The target is the nitrite transporter.

Target sequence: MFNPDKYLTVRWQMGGRVYPILDCYGLVHEVRKDLGLPEWPLFEAVTKDGRQMADFCEEYRKQIKQCQPSPGAVAACYNGGLIGHLAVVVEIGGELMAAESNPKRNITFMPMARFERRFQKVEYYQ

Starting binder sequence: SDFLELLLLSNLFVYSQSSPNARKNLKKALKKYEKEREAVVKFLSDNSGISKEEIREIIKEVMQ

This is the structural model for those sequences.
Amino acid sequence: MFNPDKYLTVRWQMGGRVYPILDCYGLVHEVRKDLGLPEWPLFEAVTKDGRQMADFCEEYRKQIKQCQPSPGAVAACYNGGLIGHLAVVVEIGGELMAAESNPKRNITFMPMARFERRFQKVEYYQ
Amino acid sequence: SDFLELLLLSNLFVYSQSSPNARKNLKKALKKYEKEREAVVKFLSDNSGISKEEIREIIKEVMQ
């Protein structure tokens, strides 16, 4: 079960991967861990080790599938042809919400329907 | 557009100052999305809190 109270203390920092210091992607990892879902890549093989970006992406592209919005799914948000925003789907009080960690407000939760109206397109991946 | 590569782009940016491999891959990603440069700049700025002007300077340095 998702506990939104845990995340109220989240502070955004670029590269944050360890609760309560989480950037937008660190939030995805922490939420999925708390939900007992499969881990998304941390990218360390490409960011810190010698692995090539193309090889890494080829491997993980097969494993990450587009889906309907559901708890733990990543919301990829587009204005035009490029992703402009990232959030993770959670359930609070029976309602699907977009959770995001960002430098201006740290943690926010917004109903998915309202969240989707902010963008030209939102795709979900899990 | 490949969202996995774009997620990776923001992570590469984070580590580009401390990792030669991250810098090399960031350069490749920036070249791939050259036509979308202003959208990449906005994305990195929004997700880092660094100004667009400073992001552009960092990109210029990486691309050299």

All structures and effects described here are computed predictions, and none has been confirmed by experiment.

The first candidate makes the replacement Y33F in binder helix 2, where the tyrosine rests against target L82. The change is predicted to be neutral, and Y33 stays. Phenylalanine meets the same leucine, so the hydroxyl seems to add little.

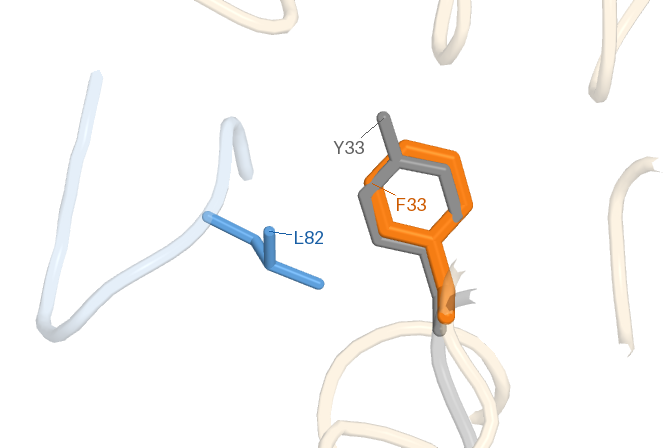
Y33F beside target L82, with the old side chain in gray, the new one in orange and the target in blue. Each close-up shows one of several predicted models, with close polar atoms joined by dashes; only those that persist from model to model count as bonds in the text.

In helix 1, L6Q replaces a leucine that lies against target L82 and I83. The predicted effect is positive, and this becomes the working design. Glutamine keeps both contacts and adds a hydrogen bond to the I83 backbone. Its methylene groups probably preserve the packing while its amide reaches a polar partner that leucine cannot use.

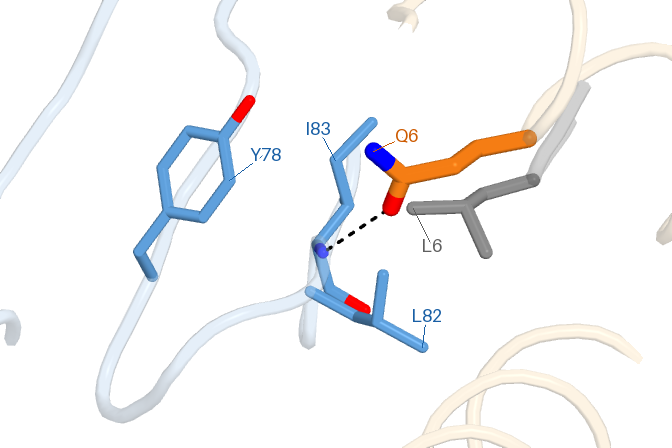
L6Q with target Y78, L82 and I83.

S10Y enlarges a helix 1 serine that has no stable contact with the target. The candidate ranks higher, and Y10 is carried forward. Tyrosine hydrogen-bonds to target D23 and meets C24 and Y25, suggesting that it spans a gap too wide for serine.

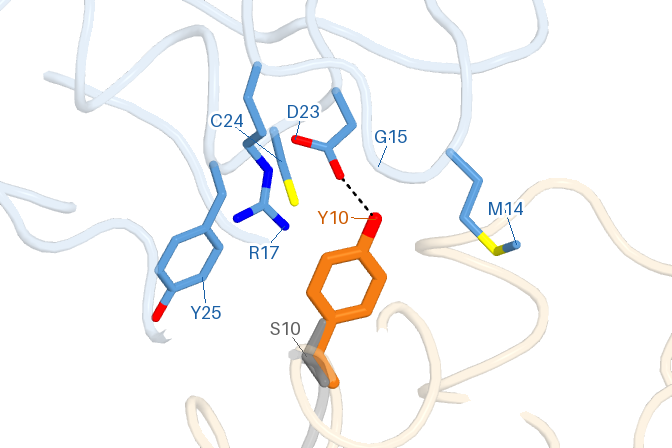
S10Y with target D23, C24, Y25 and their neighbors.

V14L lengthens a helix 1 side chain that touches target M14. It is predicted to bind worse, so valine remains. Leucine reaches target G15 as well as M14, but binder Y15 loses its hydrogen bond to the target L42 backbone and its contact with target F43. The extra bulk may displace that neighbor.

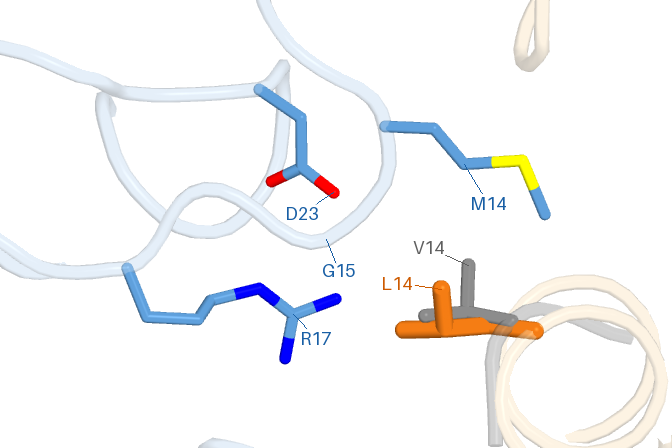
V14L with target M14, G15, R17 and D23.

The next candidate pairs L8A in helix 1 with N47M in helix 3. L8 sits against target F43 and C57, while N47 only grazes target W12, C24, G84 and L86. The pair is predicted to be beneficial, and both enter the working design. Alanine retains the F43 contact, and methionine settles against C24 and L86. A flexible, nonpolar side chain plausibly suits that patch better than an amide, though neither replacement can be credited alone.

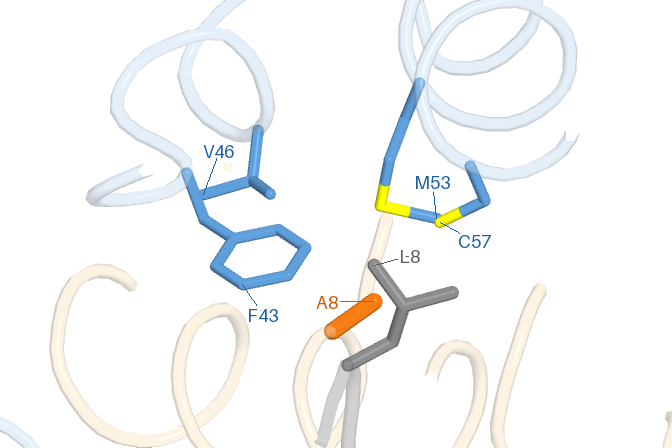
L8A with target F43, V46, M53 and C57.

F3W in helix 1 comes with N25D in helix 2. F3 nestles among target W40, V74, A76, I83 and Y125, and N25 hydrogen-bonds to the target backbone at V46 and K48. This candidate ranks lower and is set aside. Tryptophan keeps W40 and Y125 and reaches target I64 but loses the rest, while aspartate merely brushes V46. The larger ring may fit poorly, and a carboxylate cannot donate hydrogen bonds to backbone carbonyls, so either change could be responsible.

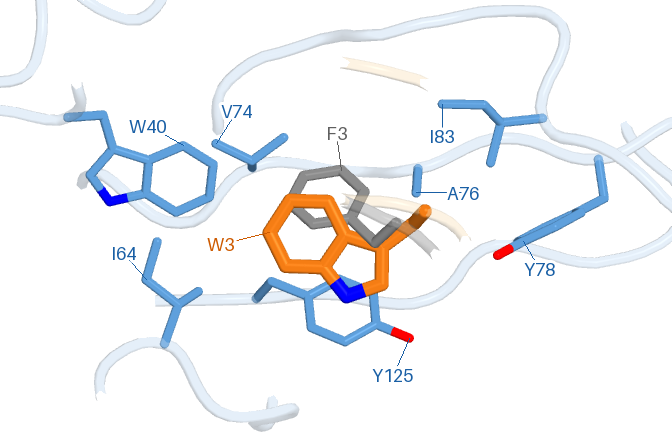
F3W with target W40, I64, V74, A76, I83 and Y125.

A39I adds bulk in helix 3, where alanine touches target L82. The ranking is essentially unchanged, and A39 stays. Isoleucine finds no partner beyond L82, which may be why its added surface brings no gain.

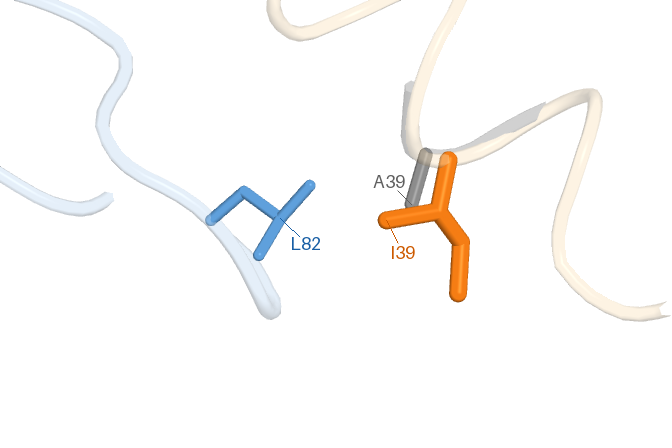
A39I beside target L82.

F43V and I50A shrink two binder side chains together: F43 in helix 3 covers target L82 and I83, and the loop residue I50 meets target M14. The predicted effect is negative, and neither is kept. Valine reaches only L82, alanine has no lasting contact, and binder M47 loses target C24. Reduced hydrophobic packing is the likely cause, although the share of each replacement is unknown.

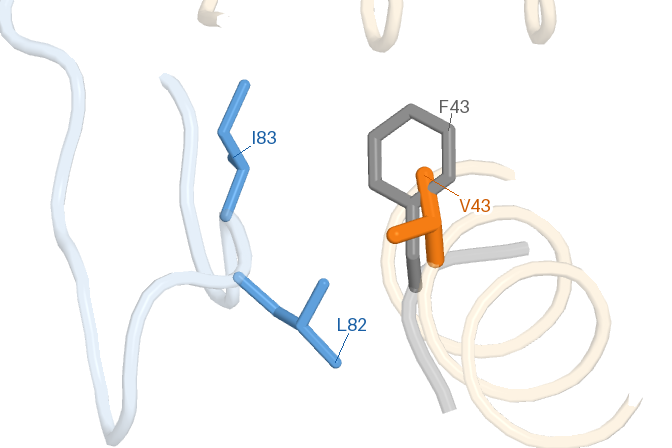
Binder F43V with target L82 and I83.

L7E and Y15H both fall in helix 1. L7 sits among target Y25, W40, F43 and L86, while Y15 touches target V46 and T47 and hydrogen-bonds to the L42 backbone. The candidate is predicted to bind far worse and is dropped. No reliable binding pose emerges, so new contacts cannot be assigned. Burying a charged glutamate among aromatic and aliphatic groups would probably be costly, but the histidine may also contribute.

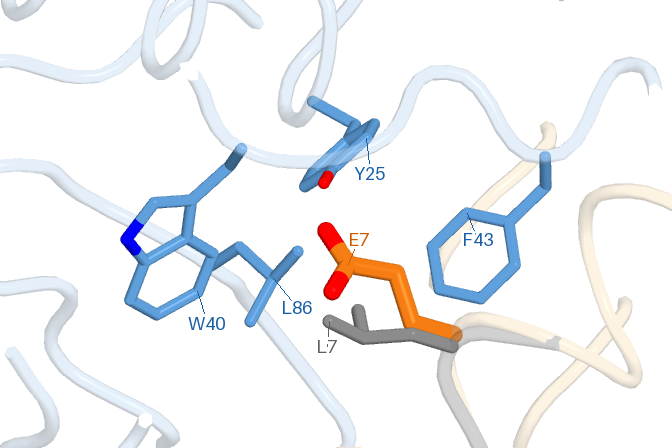
L7E laid onto the earlier design's pose, with target Y25, W40, F43 and L86.

Another helix 1 pair is E5Q and F13L. Here E5 makes only glancing contact with target R61, and F13 leans on target M14. Together they are predicted to be neutral, leaving the working design as it is. Glutamine gains target M53 and C57, while leucine loses M14. These changes may offset each other, or both may be minor.

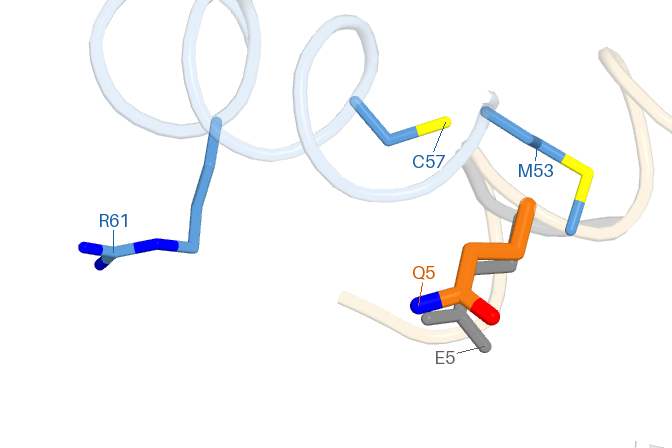
E5Q with target M53, C57 and R61.

D2E lengthens an acidic residue at the start of helix 1 that forms a salt bridge with target R61. The candidate ranks about level, and D2 is retained. Glutamate holds no consistent target contact, which suggests that this particular bridge contributes little.

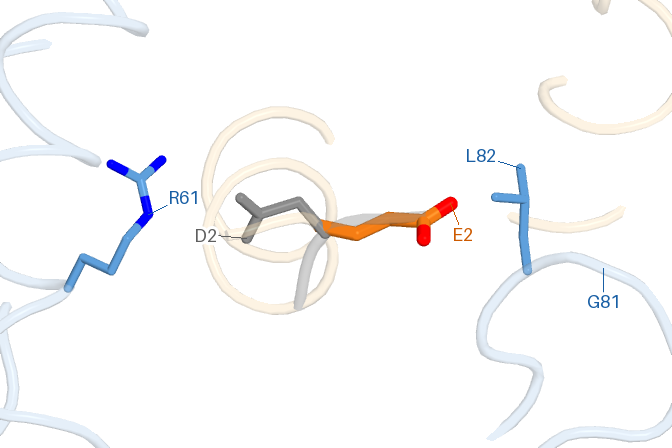
D2E with target R61, G81 and L82.

Q6F exchanges the helix 1 glutamine that touches target L82 and I83 and bonds to the I83 backbone. No appreciable effect is predicted, so Q6 stays. Phenylalanine contacts only I83 and cannot form the hydrogen bond. Its broad nonpolar face, or shifts in packing elsewhere, may compensate.

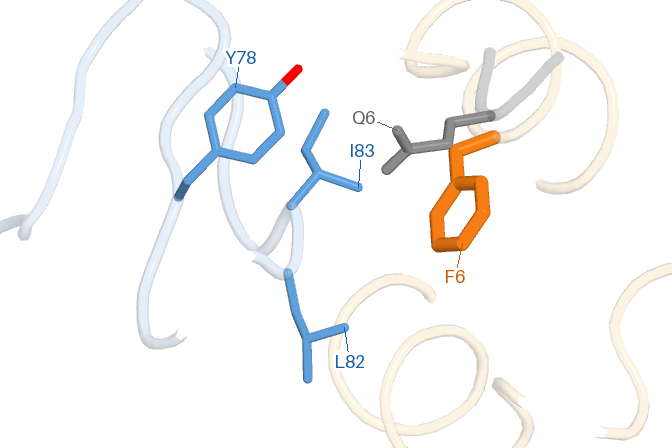
Q6F with target Y78, L82 and I83.

F3L removes the helix 1 ring lodged among target W40, V74, A76, I83 and Y125. This candidate is predicted to bind better and becomes the working design. Leucine keeps all those partners except V74, and binder M47 trades target L86 for I83. The contacts do not readily explain the gain, though a smaller hydrophobic residue may fit the pocket with less strain.

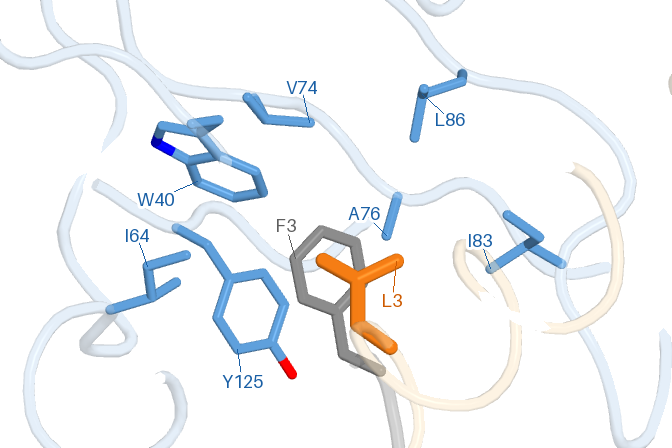
F3L with target W40, V74, A76, I83 and Y125.

In helix 3, D46Y replaces an aspartate lying against target G84. The predicted effect is neutral, and the replacement is not adopted. Tyrosine keeps G84, adds target H85 and hydrogen-bonds to the target L86 backbone, while binder M47 loses target I83. Why the added contacts bring no benefit is unclear.

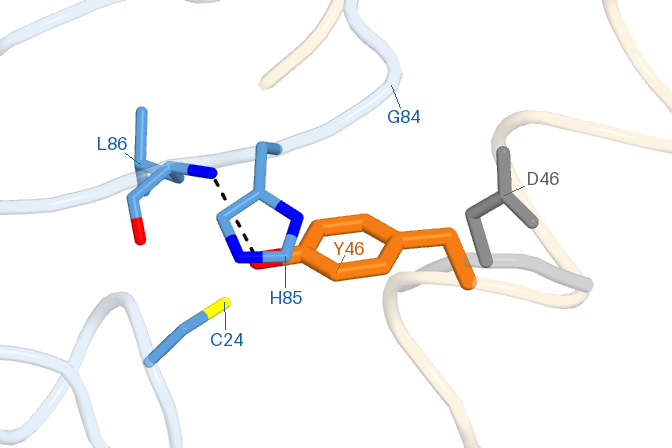
D46Y with target C24, G84, H85 and L86.

Q6N shortens the helix 1 side chain that spans target L82 and I83 and bonds to the latter's backbone. It is predicted to be deleterious, so glutamine remains. Asparagine still touches I83 but loses L82 and the hydrogen bond. It seems too short to place its amide, and it lacks the nonpolar surface that may compensate in phenylalanine.

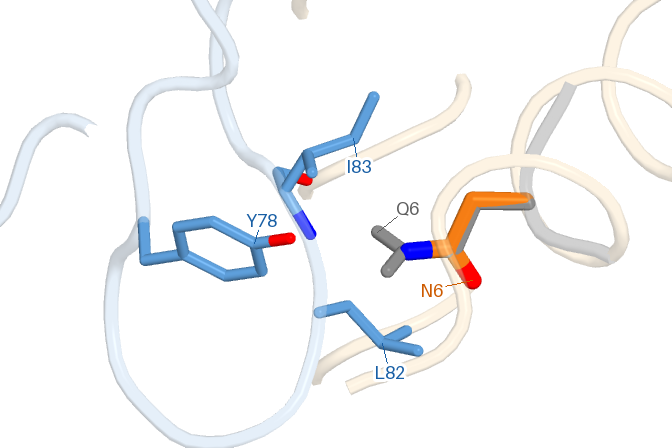
Q6N with target Y78, L82 and I83.

E5K reverses a charge in helix 1, where the glutamate now touches target C57 and forms a salt bridge with target R61. The ranking hardly moves, and E5 stays. Lysine keeps C57 without the bridge, again suggesting that charge pairing with R61 matters little.

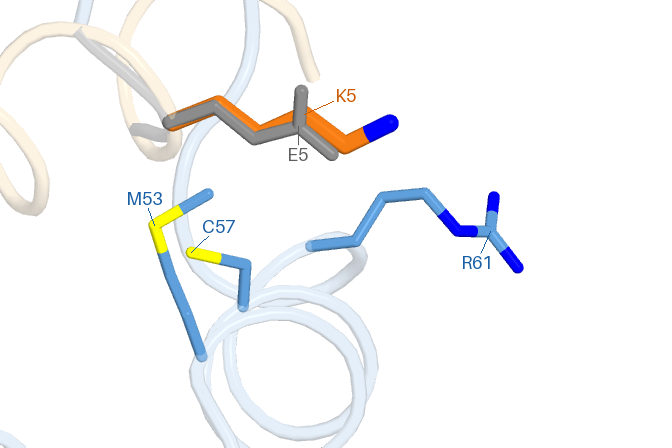
E5K with target M53, C57 and R61.

L7Y in helix 1 is combined with F43V in helix 3. Binder L7 is enclosed by target Y25, W40, F43 and L86, and binder F43 rests on target L82 and I83. The predicted effect is strongly negative, and both are discarded. Tyrosine exchanges W40 for I83, binder L3 also loses W40, and valine keeps only L82. The larger, more polar residue at position 7 may crowd the pocket, but F43V also appears in another lower-ranked pair and may share the blame.

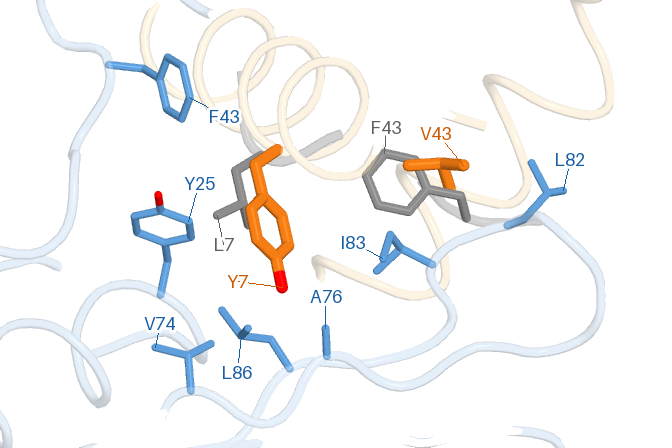
Binder L7Y and F43V with target Y25, F43, L82, I83 and L86.

The best design overall carries F3L, L6Q, L8A, S10Y and N47M. It ranks far higher than the start and has a confidently predicted interface.

Final binder sequence: SDLLEQLALYNLFVYSQSSPNARKNLKKALKKYEKEREAVVKFLSDMSGISKEEIREIIKEVMQ

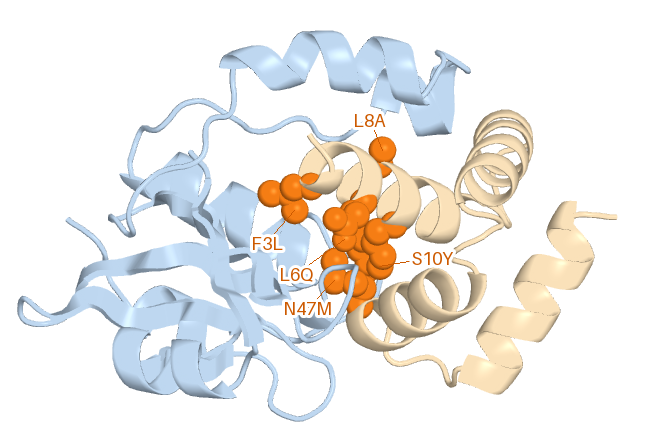
The final complex, with the target in pale blue, the binder in pale orange and side chains that differ from the start as orange spheres.

The predictions favor a binder whose helix 1 fills the target's hydrophobic pockets with medium-sized aliphatic residues: L3 against target W40, A76, I83 and Y125, and L7 against target Y25, W40, F43 and L86. Beside this core they favor polar groups with enough reach, with Q6 bonding to the target I83 backbone and Y10 to target D23, although phenylalanine serves about as well at position 6. Compact valine suits position 14, and a small A8 with a nonpolar M47 is favored as a pair.

Evidence from paired replacements also supports keeping the binder's N25 amide near the target backbone, its F43 ring over target L82 and I83, and its I50 against target M14. Binder positions 2, 5, 33, 39 and 46 tolerate the replacements tried. The predictions argue against asparagine at 6 and leucine at 14 and, less certainly because other changes accompany them, against tryptophan at 3 and a charged or bulky polar residue at 7.